Engineer: The target is a HIT family protein from Streptomycetaceae.

Target sequence: MTKTETETETETVKDMRDCAFCAIADGTAPANVVHEWPDALAIRPRSGGVNDGHVLVIPRVHVADAIEDPDVTAAAVRRAAQYAAEAGGDLNLITSVGADATQTVFHLHWHVVPRTAGDGLPLPWTPQHTARAAAAQNGAVS

Starting minibinder: QSYEYYREWWNEYRKSEDEMKNMTEEEAIAKFEKLAEEKGYPPKVLKFAIALVRERYEELRRAKQ

In silico complex, binder last:
Amino acid sequence: MTKTETETETETVKDMRDCAFCAIADGTAPANVVHEWPDALAIRPRSGGVNDGHVLVIPRVHVADAIEDPDVTAAAVRRAAQYAAEAGGDLNLITSVGADATQTVFHLHWHVVPRTAGDGLPLPWTPQHTARAAAAQNGAVS
Amino acid sequence: QSYEYYREWWNEYRKSEDEMKNMTEEEAIAKFEKLAEEKGYPPKVLKFAIALVRERYEELRRAKQ
Repeated sequence: MTKTETETETETVKDMRDCAFCAIADGTAPANVVHEWPDALAIRPRSGGVNDGHVLVIPRVHVADAIEDPDVTAAAVRRAAQYAAEAGGDLNLITSVGADATQTVFHLHWHVVPRTAGDGLPLPWTPQHTARAAAAQNGAVS
Repeated sequence: QSYEYYREWWNEYRKSEDEMKNMTEEEAIAKFEKLAEEKGYPPKVLKFAIALVRERYEELRRAKQ
């Protein structure tokens, strides 16, 4: 039973049947849709995001992640860039591949995350930059 | 379910991109309308398919300038 459920969950990582984003694209689940394109949607994260401007851009075609079909990935990030250009300002465009990269919904999505100075949102290199700044300050004293 | 049809039309659209250079916009739309009838695409999927075709032809017209 547990083994079967585990195998189903593994297959579901690439399976469309229980995908929340497919349900949103199909119109069978509600979402805060802030923009529509023929091949993609922009939605607000359901549980809130990291800030007020955080949106997800998702292709209508189900692919699990950015590596399954690079042509779908390219089309989706084009829409994310179009959305970002209209919104303006500094921002990150982020997608994650796999659970170790913190992916929890296995339908490709591009995070559009607006950024402002001092907003406190770390990136993978934030610890290194903080350490370099500290070392440069201490090195001047040393 | 609509997600199955989205994958199918995406695959057909990708195959058609090079062919569209030698089709009129009307011919391309008719192709997708015929495919939709044959395959039973929901109207929403057909609407998005047609919208993408129209966008592509606008891009092709701009590229010829």

All structures and binding effects here are computed, and none has been measured.

The first design changes the binder with W10F and L35I. How does it fare?

Analyst: Predicted affinity rises, and this becomes the baseline. On helix 1, F10 covers the same target residues as W10: V61, D71, V72 and A75. The smaller ring may fit this largely nonpolar patch more comfortably. Position 35, on helix 2, makes no lasting target contact before or after, but its share in the gain can't be separated.

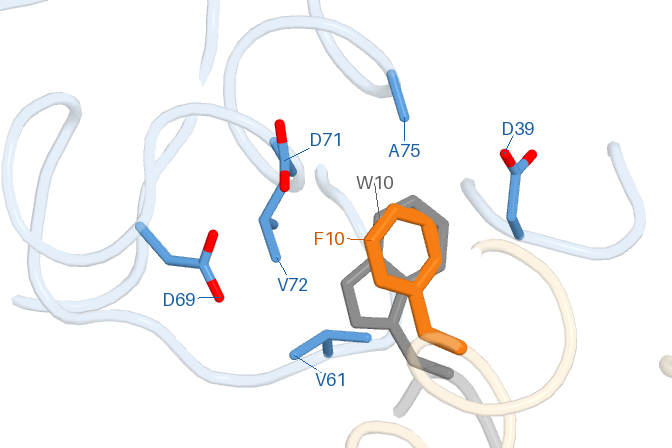
W10F near target V61, D71, V72 and A75, with the old side chain gray, the new one orange and target residues blue. Each close-up shows one of several predicted models, with close polar atoms joined by dashes; a bond that most other predictions lack is treated as absent in the text.

Engineer: What about Y6E with K44H?

Analyst: A large predicted loss, with no reliable placement of the binder. In the baseline, Y6 lies against target R60 and V61, while K44 on helix 3 hydrogen-bonds to the backbone of target D26. Glutamate lacks the ring's packing surface and histidine lacks lysine's reach, so either could be responsible.

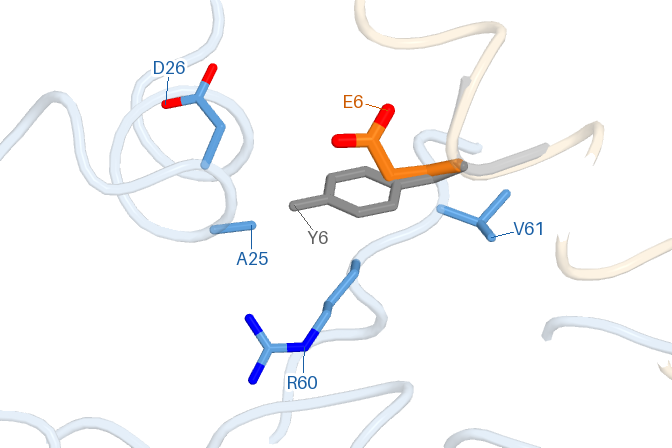
Y6E beside target A25, D26, R60 and V61.

Engineer: And Y3Q with K44R?

Analyst: Predicted affinity holds level, so the baseline stays. Y3 rests on target M16, C22 and D26. Q3 keeps M16 and C22 and adds hydrogen bonds to the target backbone at R60 and H62. R44 bonds to the backbone of target A25 and D26 but brings its positive charge near R60, which may offset the new bonds.

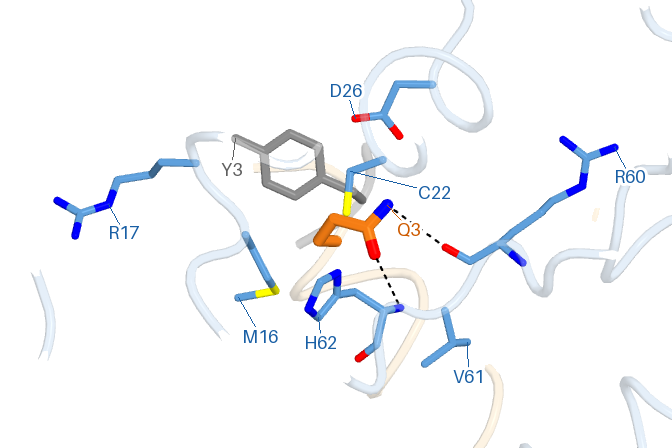
Y3Q among target M16, C22, D26, R60 and H62.

Engineer: How do R7M and F10Y do together?

Analyst: They are predicted to destabilize the complex severely, leaving its arrangement uncertain. The baseline's R7 leans on target V61, hydrogen-bonds to the H62 backbone and forms a salt bridge with E68. Methionine can supply only the packing. Y10 also adds a hydroxyl that may be awkward to bury.

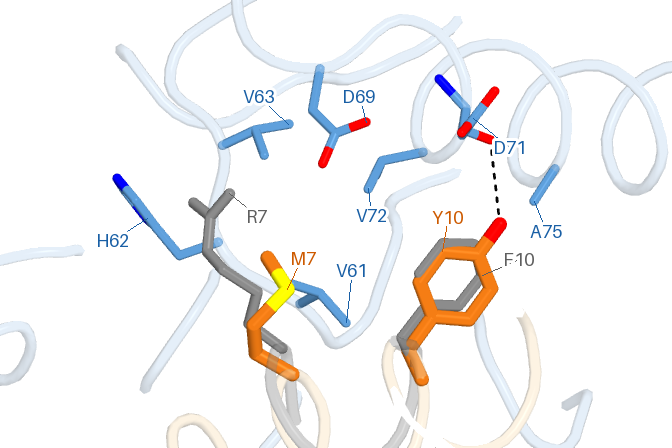
R7M and F10Y near target V61, H62, D69 and V72.

Engineer: What happens with F10M and A51R?

Analyst: Predicted affinity falls steeply, and no dependable binding mode emerges. M10 replaces a rigid ring with a flexible chain. On helix 3, the small A51 sits against target P38, where a long, charged arginine may not fit.

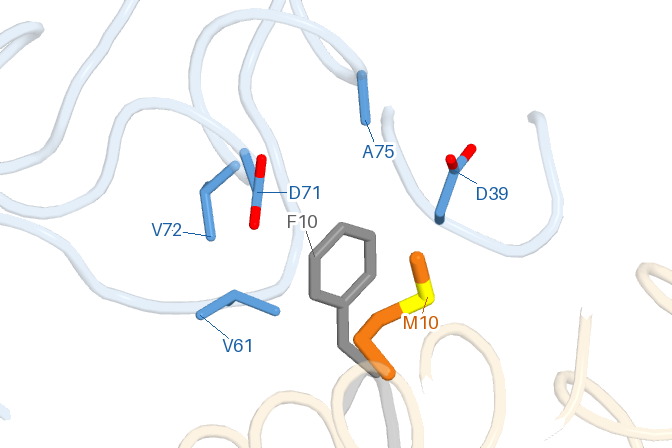
F10M laid onto the earlier design's pose, near target V61, D71, V72 and A75.

Engineer: Next is Q1N with F48Q.

Analyst: This design underperforms in silico. The binder's first residue only grazes target D26 in either form, and Q48 on helix 3 meets target P38 and R60 just as F48 does. With the partners unchanged, the contacts don't explain the loss.

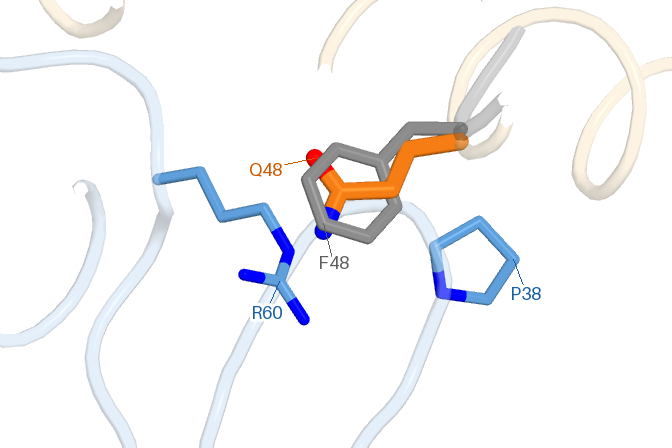
F48Q beside target P38 and R60.

Engineer: And Y6E paired with F48W?

Analyst: The pair is predicted to diminish binding sharply. E6 keeps target V61 but loses R60, despite their opposite charges, and W48 keeps R60 but loses P38. Elsewhere, the binder's S2 loses its hydrogen bond to target D26, and its W9 leaves target D39. That spread suggests the binder shifts in its site.

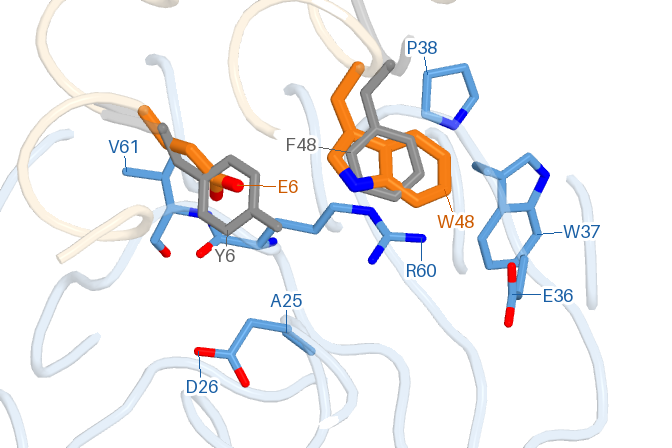
Y6E and F48W near target D26, P38, R60 and V61.

Engineer: What do Y6H and L52K do?

Analyst: They bring a large predicted loss, and the docking becomes unreliable. H6 offers target R60 and V61 a smaller, more polar ring. K52 puts a charge where leucine, on helix 3, lies against target P38, whose nonpolar ring cannot compensate for it.

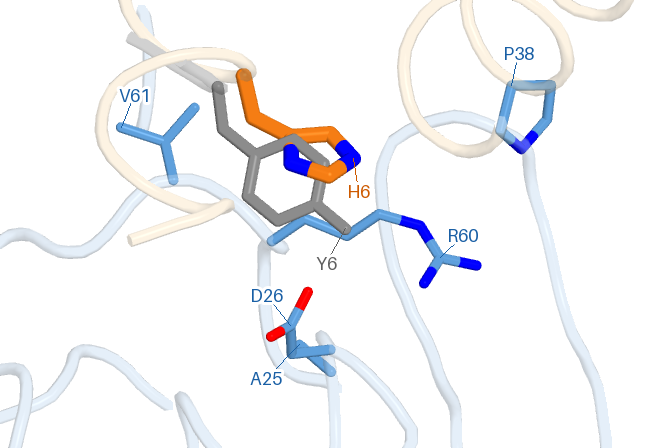
Y6H laid onto the earlier design's pose, near target R60 and V61.

Engineer: How about F10K with R14Y?

Analyst: This underperforms badly in silico, with no trustworthy pose. K10 would carry a charge into the patch around target V61 and V72, a likely penalty even with D71 nearby. The baseline's R14, farther along helix 1, only brushes target D71, but tyrosine gives up any charge attraction to it.

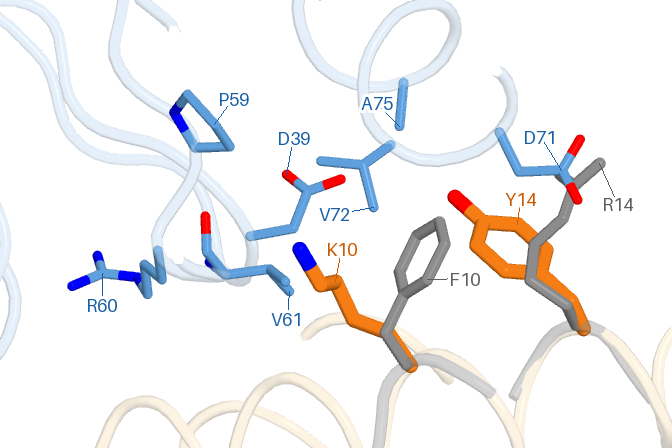
F10K and R14Y laid onto the earlier design's pose, near target V61, D71 and V72.

Engineer: Now S2L and Y3S, at the start of helix 1.

Analyst: Predicted binding is essentially unchanged, and neither change is kept. L2 trades serine's hydrogen bond to target D26 for packing against it. S3 gives up the tyrosine's packing and only skims target C22, D26, R60 and H62. The binder's Q1 picks up target R17, while its W9 loses D39. This end of the helix seems able to rearrange.

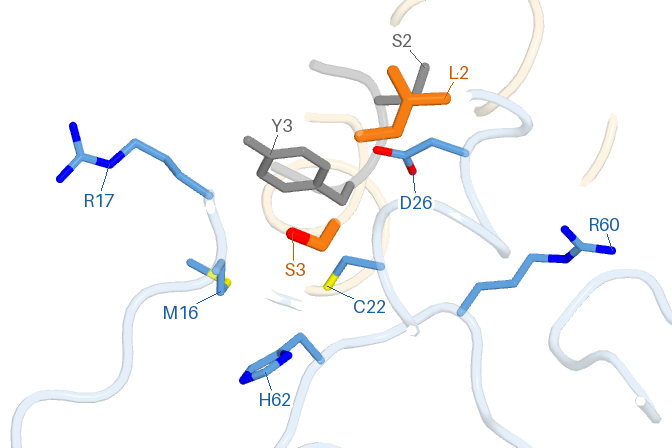
S2L and Y3S near target M16, R17, C22 and D26.

Engineer: What about F10W with E55W?

Analyst: Predicted affinity drops heavily, and the binder has no well-defined position. W10 is compatible with the interface in the starting design, so suspicion falls mainly on E55W. It replaces a salt bridge from helix 3 to target R79 with a bulky, uncharged ring.

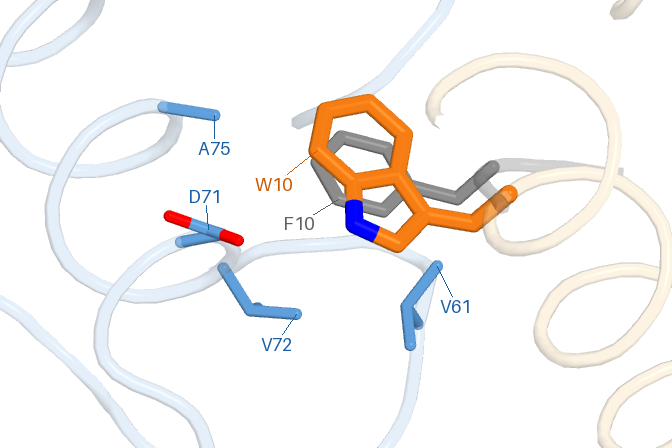
F10W against target V61, D71, V72 and A75.

Engineer: And Y3M with F10I?

Analyst: These are predicted to destabilize the complex greatly, and its geometry is unresolved. Position 3, over target M16 and C22, accepts glutamine or serine in other pairings, which makes F10I the likelier cause. Isoleucine is nonpolar, but its short, branched shape may cover the target's V61 and V72 poorly.

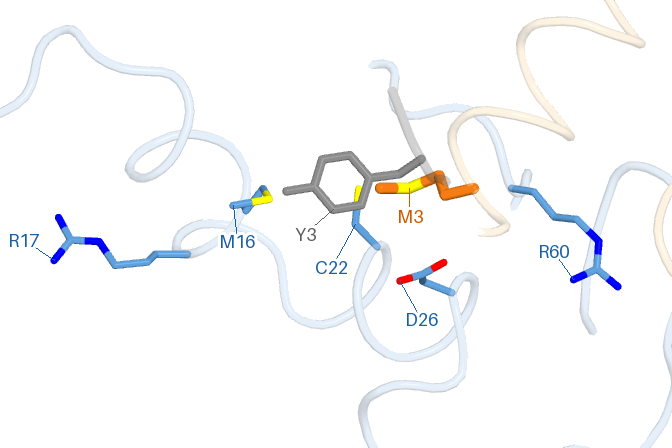
Y3M near target M16, R17, C22 and D26.

Engineer: How does F10M fare alongside E59I?

Analyst: It is a large predicted loss, without a credible pose. I59 cannot form the salt bridge that E59, on helix 3, makes with target R78. Both designs with M10 do poorly, which hints that a ring matters there, though each carries another plausible cause.

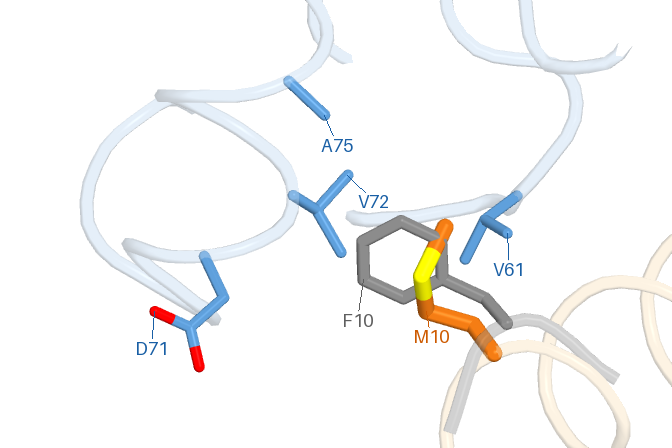
F10M near target V61, D71, V72 and A75.

Engineer: Then Y6F with E55Y?

Analyst: They are predicted to diminish binding substantially, with the placement left in doubt. F6 keeps the ring that lies on target R60 and V61, losing only a hydroxyl. Y55 removes the charge that pairs with target R79. That looks like the greater disruption, though the hydroxyl may matter too.

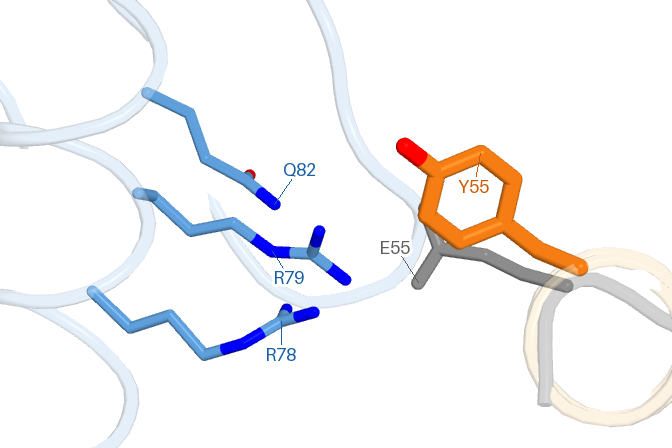
E55Y laid onto the earlier design's pose, near target R78, R79 and Q82.

Engineer: What follows from S2N and R7E?

Analyst: Predicted affinity plunges, and no convincing complex forms. N2 could in principle still hydrogen-bond to target D26. E7, however, reverses the charge facing target E68 and D69, probably turning attraction into repulsion.

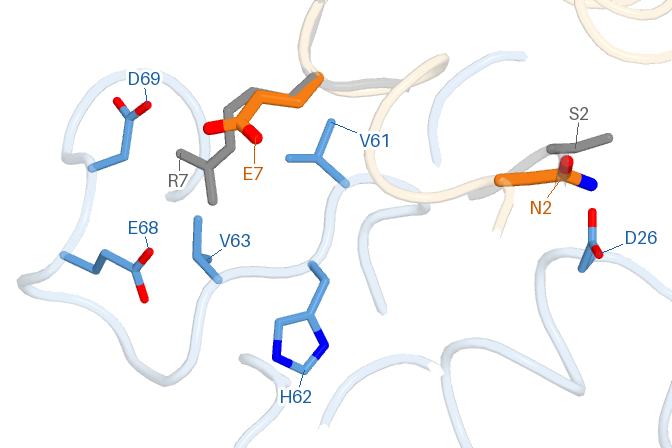
S2N and R7E laid onto the earlier design's pose, near target D26, E68 and D69.

Engineer: And Y3K with E59Q?

Analyst: The design underperforms in silico. K3 keeps target C22 and reaches H62 but loses M16 and D26. Q59 hardly meets target R78, so glutamate's shape without its charge seems a poor substitute. The binder's L52 also gains target D39 as its W9 loses it.

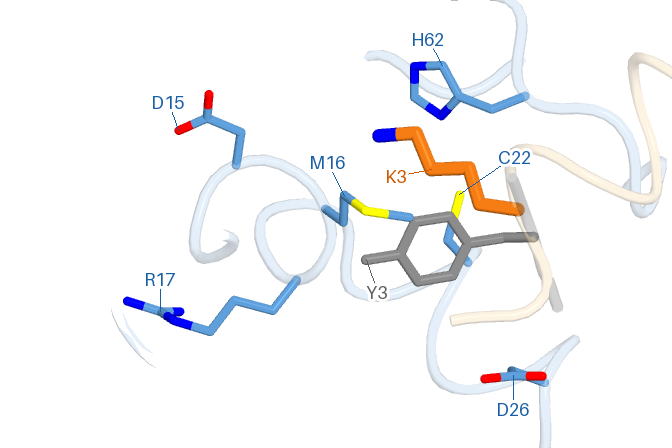
Y3K near target M16, C22, D26 and H62.

Engineer: What about R7N and L52I?

Analyst: A large predicted loss, with the binding mode unclear. N7 is neutral and probably too short to replace arginine's links to target H62 and E68. I52 stays nonpolar, but its branching could alter the fit against target P38.

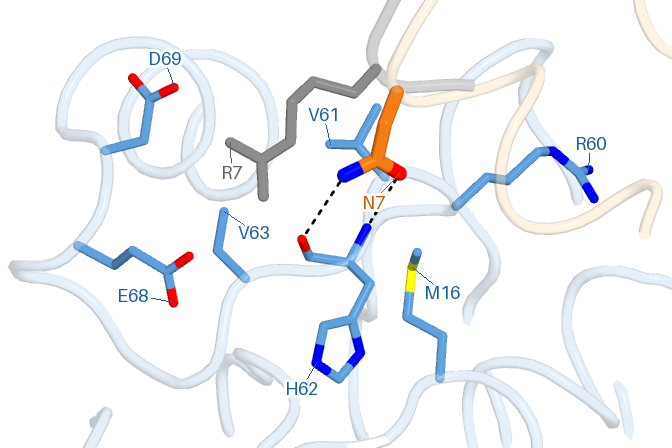
R7N near target V61, H62, E68 and D69.

Engineer: How do E8D and F48N do?

Analyst: They are predicted to boost binding strongly, and this design becomes the baseline. Position 8, on helix 1, has no persistent target contact either way. N48 keeps target P38 but no longer reaches R60. The binder's R7 loses its bond to the target's H62 backbone, its F10 leaves A75, and its K44 approaches the like-charged R60.

These contacts don't explain the gain. A shorter side chain at 48 may let the helices settle better, which would fit the losses with the larger glutamine and tryptophan, but E8D could contribute too.

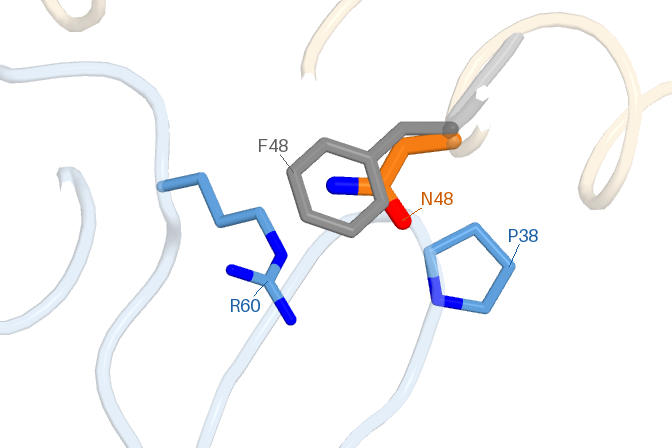
F48N beside target P38 and R60.

Engineer: And S2L with E17L on that baseline?

Analyst: Predicted affinity falls sharply. L2 keeps the packing and backbone hydrogen bond to target D26 but loses serine's side-chain bond. Position 17, on helix 1, stays clear of the target. Elsewhere, the binder's R7 loses its salt bridge to target D69, while its W9 and R14 stop packing on target P38 and D71, respectively. S2L is tolerated alongside Y3S on the earlier baseline, so either E17L or the new context may be shifting the helix.

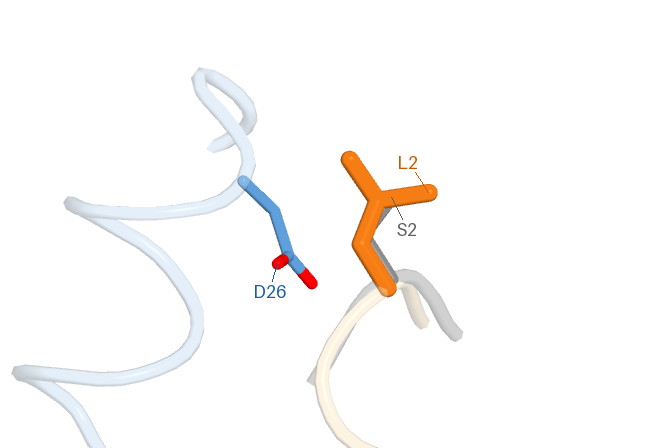
S2L beside target D26.

Engineer: Which design is best overall?

Analyst: The one carrying E8D, W10F, L35I and F48N. It far outperforms the start in silico, and its interface is predicted with confidence.

Final sequence: QSYEYYRDWFNEYRKSEDEMKNMTEEEAIAKFEKIAEEKGYPPKVLKNAIALVRERYEELRRAKQ

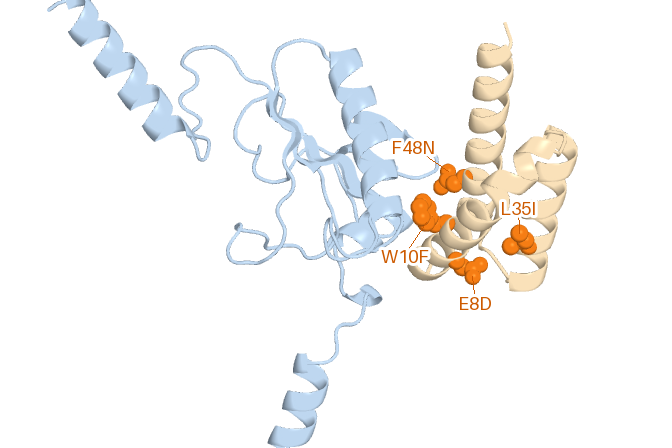
The whole final complex, with the target pale blue, the binder pale orange and side chains that differ from the start as orange spheres.

Engineer: What does this target want from a binder?

Analyst: With changes always paired, the preferences are inferences. On helix 1, the predictions favor phenylalanine at 10 against target V61, D71 and V72, tyrosine at 6 over R60 and V61, and arginines at 7 and 14 facing the acidic D69 and D71. Serine at 2 suits target D26, W9 covers P38 and D39, and position 3 is more forgiving.

On helix 3, they favor asparagine at 48 and nonpolar A51 and L52 around target P38, with glutamates at 55 and 59 to meet R79 and R78. They argue against neutralizing or reversing those salt-bridging charges, removing the rings at 6 and 10, or crowding target P38 with bulky or charged side chains.